Substitutions in a minibinder against a DUF4440 domain-containing protein

The target was a DUF4440 domain-containing protein from Bacteroidota.

Target sequence: MVIVCCIGGTKVKIKPSLKNPKSEHLSQTSVMKKSVAFLFLLAFNACSDLPSAKELERIKKEVIETELAFTRMAADSRIEAAFLHYAAKDAVLKRGNKLIAGFDSISAYLVENKQAGAELTWYPDFSDVAASGDLAYTYGKFVYSFPDSTGTIRKQEGIFHTVWKRQTDGKWKFVWD

Starting binder sequence: QNYTEELDAMSVEELEELLKQAEEMLKEAEENGDASPEVIEELKELVAQTKDSIFFQNPPIAKQ

This is the structural model for those sequences.
Amino acid sequence: MVIVCCIGGTKVKIKPSLKNPKSEHLSQTSVMKKSVAFLFLLAFNACSDLPSAKELERIKKEVIETELAFTRMAADSRIEAAFLHYAAKDAVLKRGNKLIAGFDSISAYLVENKQAGAELTWYPDFSDVAASGDLAYTYGKFVYSFPDSTGTIRKQEGIFHTVWKRQTDGKWKFVWD
Amino acid sequence: QNYTEELDAMSVEELEELLKQAEEMLKEAEENGDASPEVIEELKELVAQTKDSIFFQNPPIAKQ
Repeated sequence: MVIVCCIGGTKVKIKPSLKNPKSEHLSQTSVMKKSVAFLFLLAFNACSDLPSAKELERIKKEVIETELAFTRMAADSRIEAAFLHYAAKDAVLKRGNKLIAGFDSISAYLVENKQAGAELTWYPDFSDVAASGDLAYTYGKFVYSFPDSTGTIRKQEGIFHTVWKRQTDGKWKFVWD
Repeated sequence: QNYTEELDAMSVEELEELLKQAEEMLKEAEENGDASPEVIEELKELVAQTKDSIFFQNPPIAKQ
């Protein structure tokens, strides 16, 4: 690979190189025995606390509103403050090929990577919630902008995917962003 | 000089390598005192614009 720098008006010659990695896997379920009717009745009673279909629809809206509060906080205050407010203790950020795992590592990463004048906004196009009512995901589009060194506002758009987990205090925090 | 179009066509790996070399060249030019102010300024512009392109292609805070 040959890299040539521009010195004294000489043309910069750059040879681009493209590479694309791929692939993933997932698994697993379990089955119930048909033996003791009494034990089956006890298991049925333990499941009576699951949200109804109507309540699951309300919870999807609650998750959407949480995501909207998150983007609003990022717009109204500092981006890093919003992320730290909504991150769970065991949250993971994925950025490029990096995983930043845990609240303290996320805090250090966001502080180290602050950028003056940057703006980040997004809108959730979709949410879904597990039957338990305590795990959800969203996706949608984001816009990121920052002023570059030439004075031009650089703008990038993309797709976000967030996994939310209801905390013991009932509030939603992201476990994946 | 504005190198943005050329830099944005490069991969992040290529940009990081270019940044390393440009920063080394700038350090040497500043330490040796042989380079003209125009050359030093052009190297500073290249370093700044390379950082901009890395940040644009892989913004650390943006949702990936």

Every structure and every effect on binding described here was predicted by computation, and none was measured.

Mutant 1. With Asp8→Ala and Gln64→Tyr, the modelled interaction got weaker, and the starting design remained the reference. Asp8, in the binder's first helix, had formed a salt bridge with target Arg154, while the terminal Gln64 had only brushed the target. The mutant could not be placed reliably. Alanine cannot keep that charge pair, but the bulky tyrosine may also have contributed.

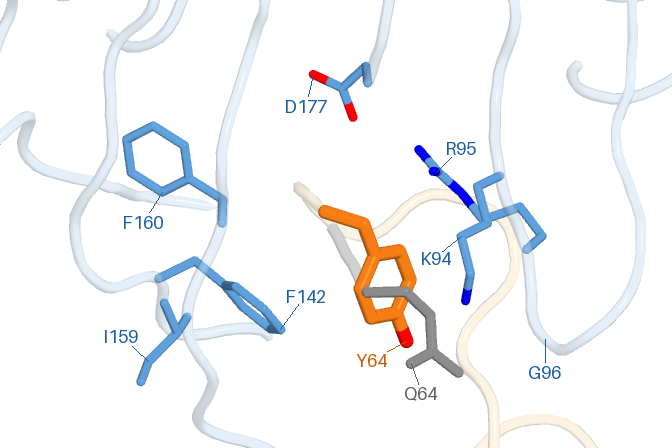
Gln64→Tyr near target Lys94, Arg95, Phe142 and Ile159, with the old side chain in gray, the new one in orange and target residues in blue. Here and below, any dashes link polar atoms that lie close in one sampled model; a bond that most other predictions lack is treated as absent in the text.

Mutant 2. Phe55→Thr was predicted to be beneficial and became the reference. In the binder's third helix, phenylalanine had rested against target Gln115 and Phe146, and threonine kept only the Phe146 contact. Binder Gln64 gained a backbone-to-backbone hydrogen bond with target His161, while binder Lys63 lost touch with target Phe83. A smaller side chain may have let the binder's tail settle differently.

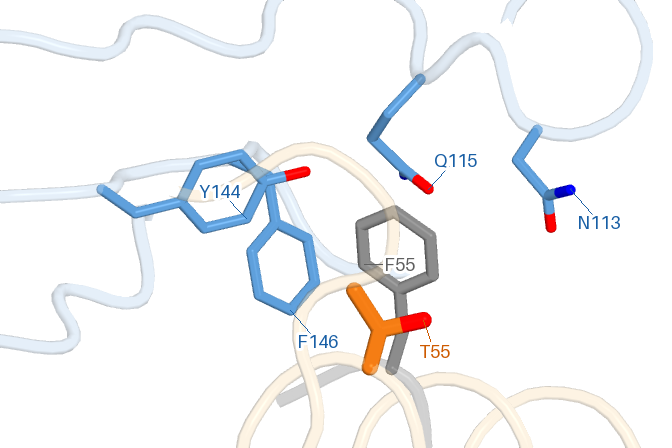
Phe55→Thr beside target Gln115, Tyr144 and Phe146.

Mutant 3. Asp52→Thr with Asn58→Ile made the modelled interaction much weaker, and both were dropped. Asp52, in the third helix, had hydrogen-bonded to the side chain and backbone of target Ser149, despite lying against the like-charged Asp148. Asn58, in the tail, had bonded to the backbone of target Gly96. No dependable pose emerged, and either loss could have been responsible.

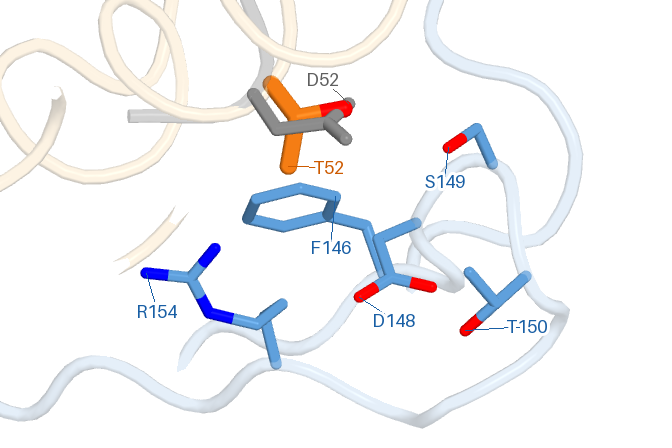
Asp52→Thr near target Asp148, Ser149 and Thr150.

Mutant 4. Ile61→Thr was predicted to be neutral and was not kept. This tail position gave up packing against target Ile79, Leu110 and Asn113 for a hydrogen bond to target Tyr144. Binder Pro60 exchanged its backbone hydrogen bond to target Tyr109 for packing on the same residue. The position apparently did not need a hydrophobic side chain.

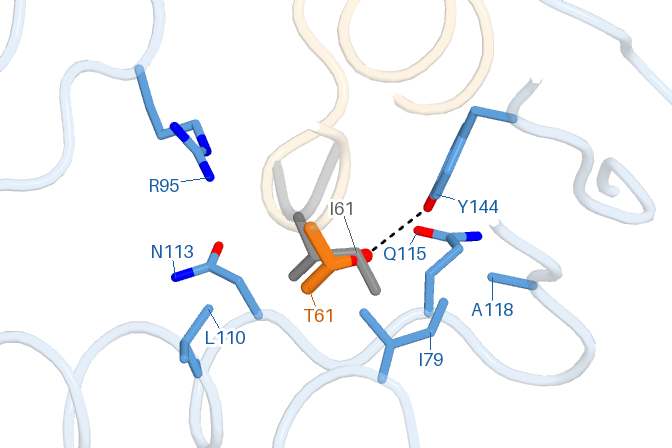
Ile61→Thr among target Ile79, Leu110, Asn113 and Tyr144.

Mutant 5. Combining Ala48→Arg and Pro59→Lys was predicted to be strongly deleterious, so the reference stood. Ala48 had only grazed target Ser149, whereas Pro59 had lain against target Tyr144 and Gln156. The mutant's placement was uncertain. Losing proline's ring may have cost both packing and tail rigidity, though the large arginine could also have interfered.

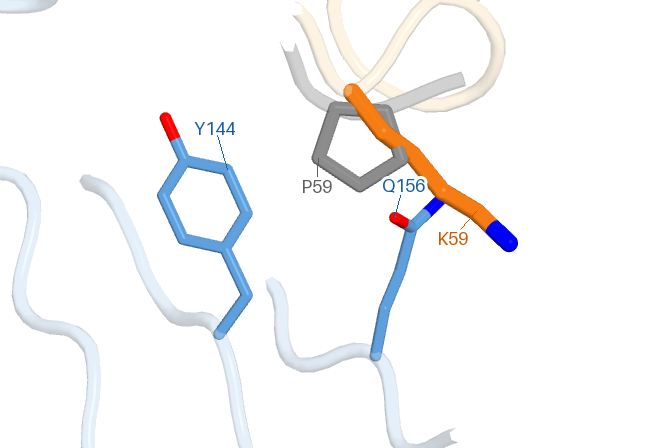
Pro59→Lys beside target Tyr144 and Gln156.

Mutant 6. Asp52→Glu together with Lys63→Ile left the modelled interaction far weaker, and the pair was discarded. Binder Lys63 had lain among target Trp122, Phe142 and Phe160, forming salt bridges with Glu67 and Asp177 and a hydrogen bond with Thr162. Isoleucine lacks that reach and charge, and the longer glutamate might not preserve the bonds to target Ser149. Without a reliable pose, neither explanation could be checked.

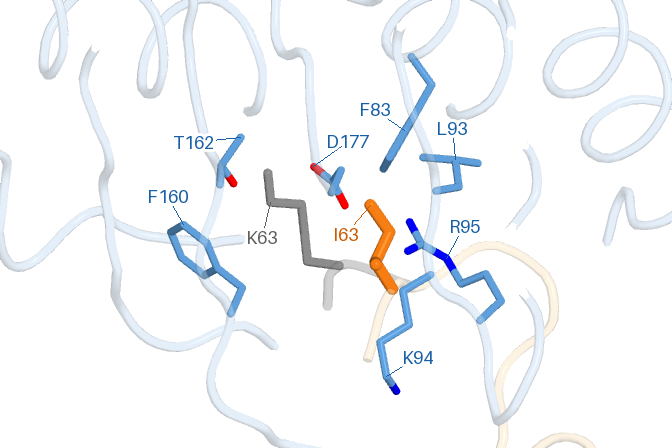
Lys63→Ile, laid onto the earlier design's pose, near target Phe83, Phe160, Thr162 and Asp177.

Mutant 7. With Met25→Ala and Ile61→Glu, the modelled interaction got stronger, giving a new reference. Position 25, in the second helix, had no lasting target contact before or after. Glu61 still packed on target Ile79, now touched Lys114 and Tyr144, and hydrogen-bonded to the backbone of Gln115, although it sat near the like-charged Glu80. Binder Lys63 regained target Phe83, and binder Pro60 swapped its hydrogen bond to target Tyr109 for packing. Glutamate's mix of packing and polar bonding was the likelier cause, but it was not tested alone.

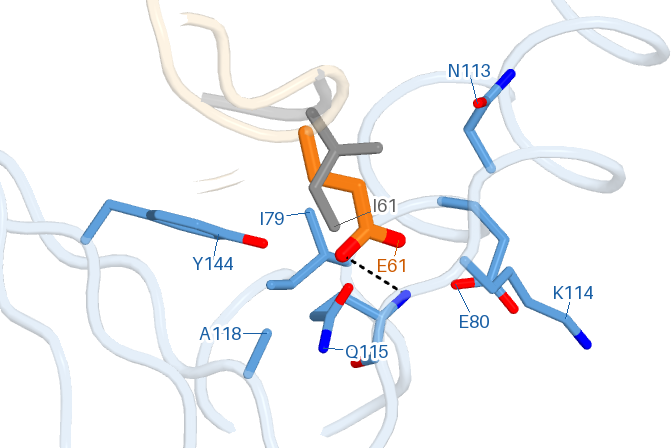
Ile61→Glu among target Ile79, Glu80, Lys114, Gln115 and Tyr144.

Mutant 8. The pair Thr55→Asn and Gln57→Lys was predicted to be beneficial, and both were carried into the reference. Asn55 kept the contact with target Phe146, restored packing on Gln115 and hydrogen-bonded to Tyr144. Position 57 only skimmed target Gln156 with either side chain. Binder Glu16 gained a salt bridge with target Lys98, and binder Glu61 moved off target Tyr144. Asparagine's amide plausibly suited the tyrosine hydroxyl, though the gain could not be assigned to one substitution.

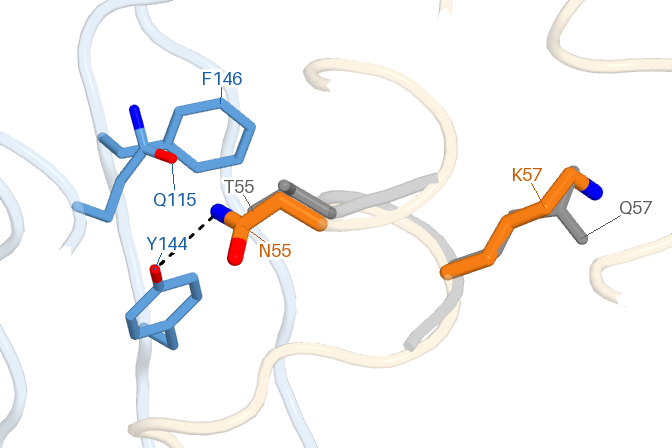
Thr55→Asn and Gln57→Lys, with target Gln115, Tyr144 and Phe146.

Mutant 9. Lys63→Tyr was predicted to be highly deleterious and was rejected. The salt bridges to target Glu67 and Asp177, the bond to Thr162 and the surrounding hydrophobic packing all disappeared, leaving a backbone-to-backbone hydrogen bond with Ile159. Binder Gln64 also lost its bond to target His161. Although lined with aromatic rings, this pocket seemed to need a flexible chain with a positive tip.

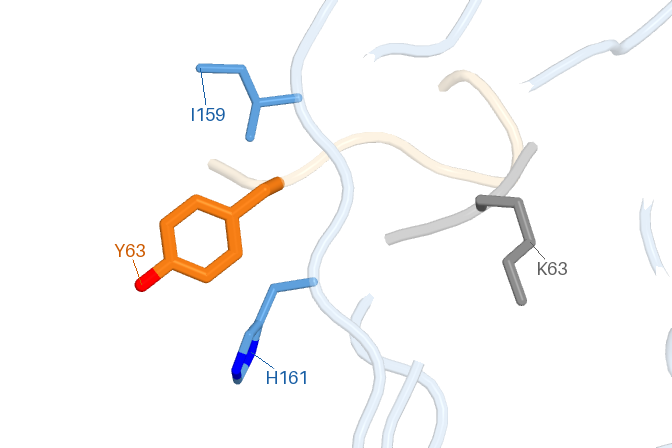
Lys63→Tyr, with the old binder laid onto the new pose, near target Ile159 and His161.

Mutant 10. Under Asp52→Val, the modelled interaction became much weaker, and the reference was unchanged. No trustworthy pose was found. Valine removed the negative charge beside target Asp148, but its side chain cannot hydrogen-bond to target Ser149. This single substitution suggested that those bonds mattered more than any repulsion.

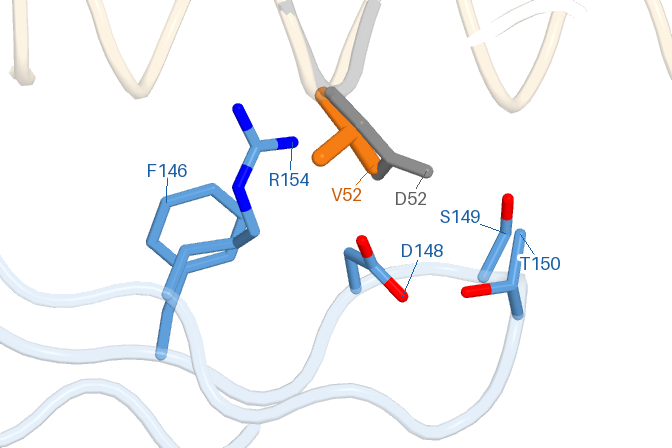
Asp52→Val, laid onto the earlier design's pose, near target Asp148, Ser149 and Thr150.

Mutant 11. Phe56→Ala with Lys63→Arg came out neutral in the prediction and was not adopted. Ala56, in the third helix, still touched target Phe146 but lost the packing on Arg154 and the backbone hydrogen bond to Gln156. Arg63 preserved the bonds to target Glu67, Asp177 and Thr162 and most of the packing, gaining Phe70 and losing Leu120. Binder Gln64 added hydrogen bonds to target Lys94 and the Gly96 backbone. Another long, positive side chain thus seemed to fit the pocket, although gains and losses may have cancelled.

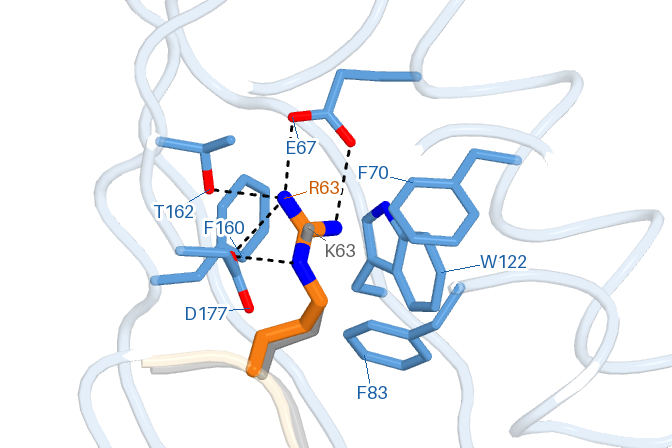
Lys63→Arg among target Glu67, Phe70, Trp122, Phe160 and Asp177.

Mutant 12. Asn58→Leu and Pro60→Asn weakened the modelled interaction greatly and were set aside. Leu58 merely rested on target Gly96, where asparagine had made a hydrogen bond. Asn60 kept proline's contacts with target Arg95, Tyr109 and Asn113 and added a hydrogen bond to Tyr109. Elsewhere, binder Asn55 lost target Gln115, and binder Gln64 lost its bond to target His161. The missing hydrogen bonds, a more flexible tail, or both may have outweighed the new bond.

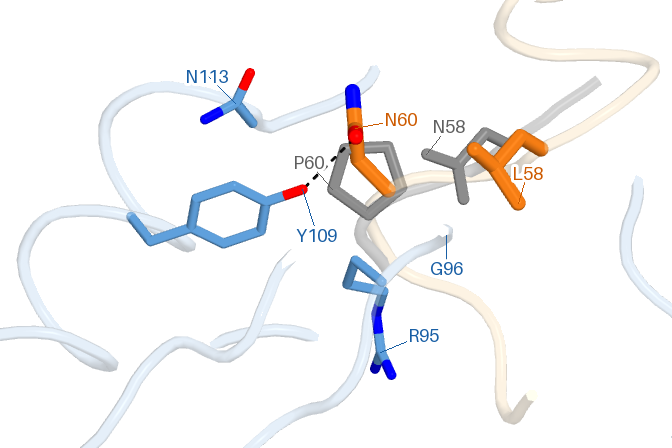
Pro60→Asn and Asn58→Leu beside target Arg95, Gly96, Tyr109 and Asn113.

Mutant 13. For Glu16→Tyr plus Ala48→His, the predicted effect was strongly deleterious, and neither was retained. Tyr16, in the second helix, made no persistent target contact in place of the salt bridge to target Lys98. His48, like alanine, only grazed target Ser149. The lost bridge was the only evident change, and it hardly explained so large an effect.

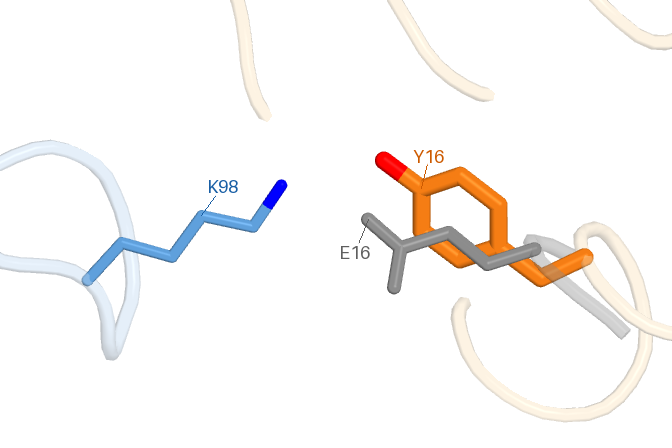
Glu16→Tyr near target Lys98.

Mutant 14. Glu13→His with Lys63→Ile gave a far weaker modelled interaction, leaving the reference in place. Position 13, in the second helix, lost a marginal contact with target Asn97. Ile63 made no salt bridges, only packing on target Phe160 and a backbone-to-backbone bond with Ile159. The pose shifted: binder Asn58 left target Gly96, and binder Pro60 left target Tyr109 and Asn113. New contacts from binder Asn55 and Phe56 did not compensate, probably because the tail had lost its charged anchor.

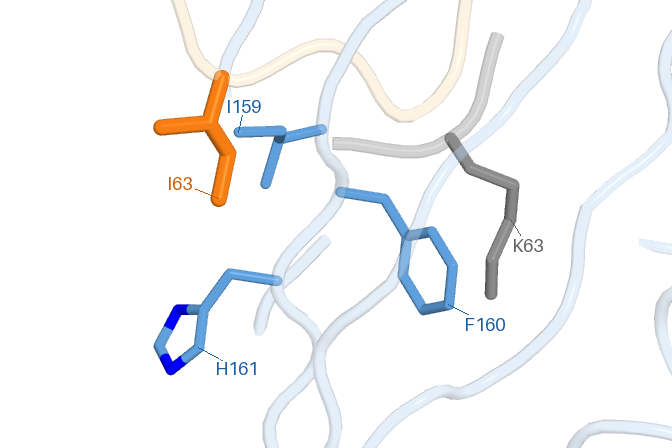
Lys63→Ile, with the old binder laid onto the new pose, near target Ile159, Phe160 and His161.

Mutant 15. Asp52→Tyr and Lys63→Gln were together predicted to be very deleterious and went no further. The binder could not be positioned with any certainty. Tyrosine was probably too large to reproduce aspartate's bonds to target Ser149, and glutamine, though polar, has no charge to pair with target Glu67 and Asp177.

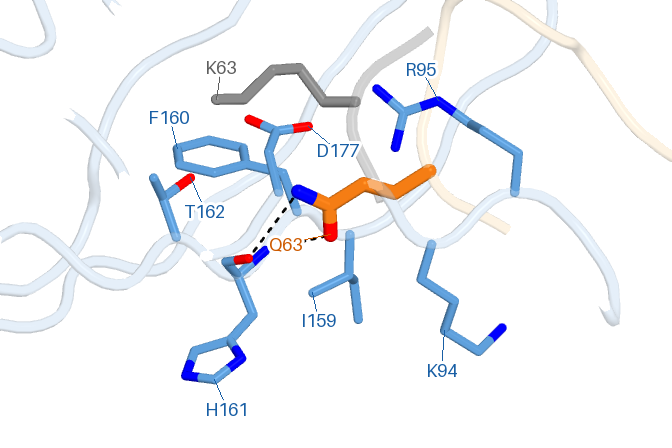
Lys63→Gln near target Phe160, Thr162 and Asp177.

Mutant 16. With Asn55→Lys and Glu61→His, the modelled interaction got much weaker, and the reference was kept. Lys55 still packed on target Gln115 and Phe146 but hydrogen-bonded to Gln115 instead of Tyr144. His61 gave up target Ile79, Lys114 and the Gln115 backbone, and only brushed Phe83, Arg95 and Leu120. Binder Phe56 gained packing on target Gln156, but binder Lys63 lost target Leu120 and Phe142, and binder Gln64 lost target Arg95. The disturbance appeared to have spread along the tail.

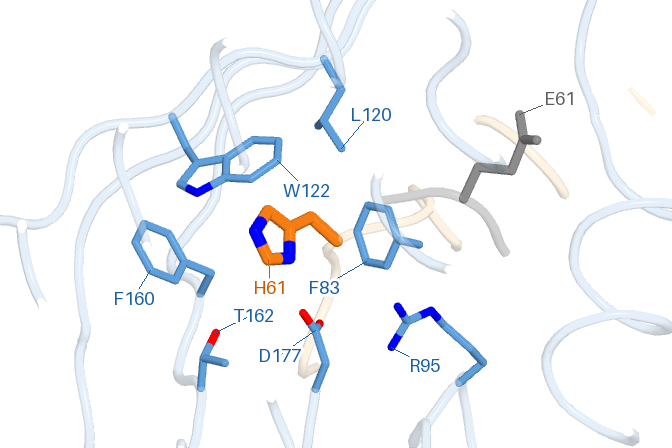
Glu61→His, with the old binder laid onto the new pose, near target Phe83, Arg95 and Leu120.

Mutant 17. A large deleterious effect was predicted for Asp52→Gly with Asn58→Ser, and both were discarded. No reliable pose was obtained. Glycine has no side chain to bond with target Ser149 and tends to loosen a helix, while serine may have been too short to reach the backbone of target Gly96.

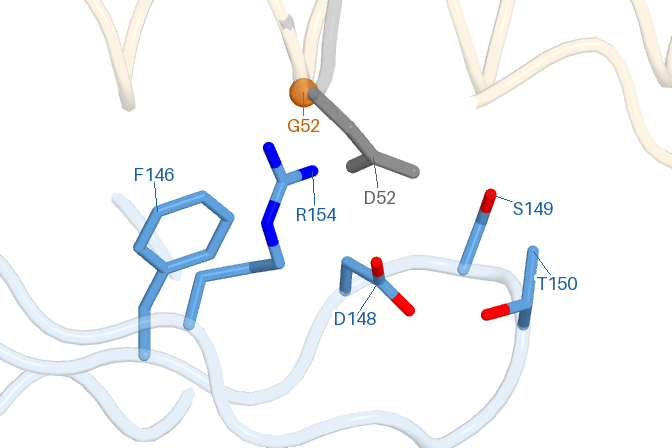
Asp52→Gly, laid onto the earlier design's pose, near target Asp148, Ser149 and Thr150.

Mutant 18. Glu13→Gln left the modelled interaction essentially unchanged and was not taken up. The faint contact with target Asn97 vanished, as did the salt bridge between binder Glu16 and target Lys98. Neither seemed to contribute much, which also argued against that bridge as the sole explanation for mutant 13.

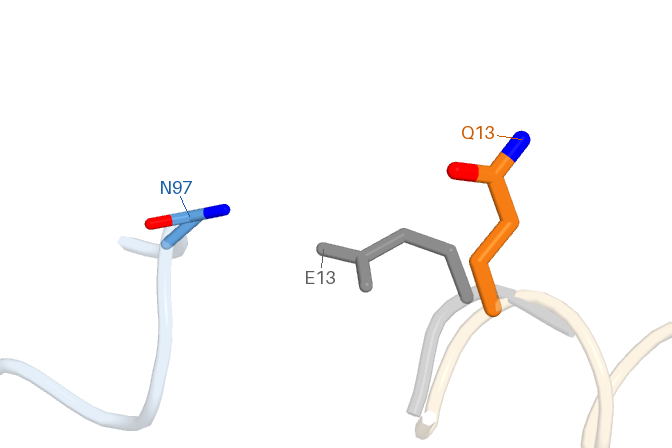
Glu13→Gln near target Asn97.

The best design was mutant 8, which carried Met25→Ala, Phe55→Asn (by way of threonine), Gln57→Lys and Ile61→Glu. Its modelled interaction was far stronger than that of the starting design, and its interface was predicted with confidence.

Final binder sequence: QNYTEELDAMSVEELEELLKQAEEALKEAEENGDASPEVIEELKELVAQTKDSINFKNPPEAKQ

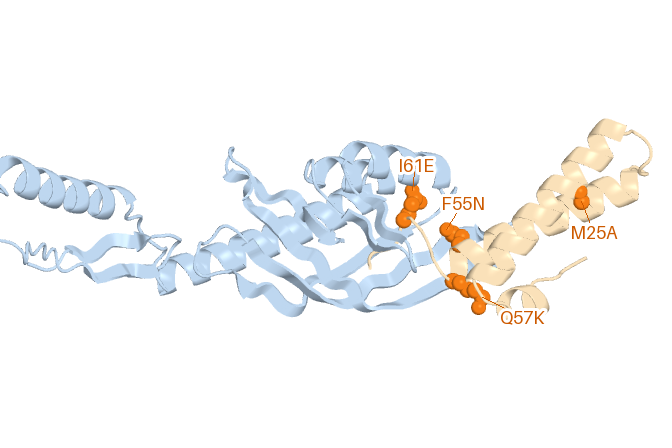
The final complex, with the target in pale blue, the binder in pale orange and the side chains that differ from the start as orange spheres.

The predictions favored a binder that gripped this target through its third helix and tail, with the clearest needs at positions 63 and 52. Position 63 called for a long, positive side chain, lysine or perhaps arginine, to pass the target's aromatic residues and reach its Glu67 and Asp177. Position 52 called for aspartate bonded to target Ser149, despite the neighboring negative charge. Every mutant with an uncharged residue at 63 or a replacement at 52 fared far worse, although only Lys63→Tyr and Asp52→Val were tested alone.

Between these anchors, the predictions favored a small polar residue at binder position 55, beside target Tyr144 and Phe146, and glutamate at 61, bonded to the backbone of target Gln115. Evidence from paired substitutions supported keeping binder Asn58, Pro59, Pro60 and, more tentatively, Asp8. It also argued, without isolating them, against bulky residues at 48 and against lysine at 55 combined with histidine at 61. Above all, the predictions disfavored giving up a well-placed charge or hydrogen bond at either anchor for hydrophobic bulk.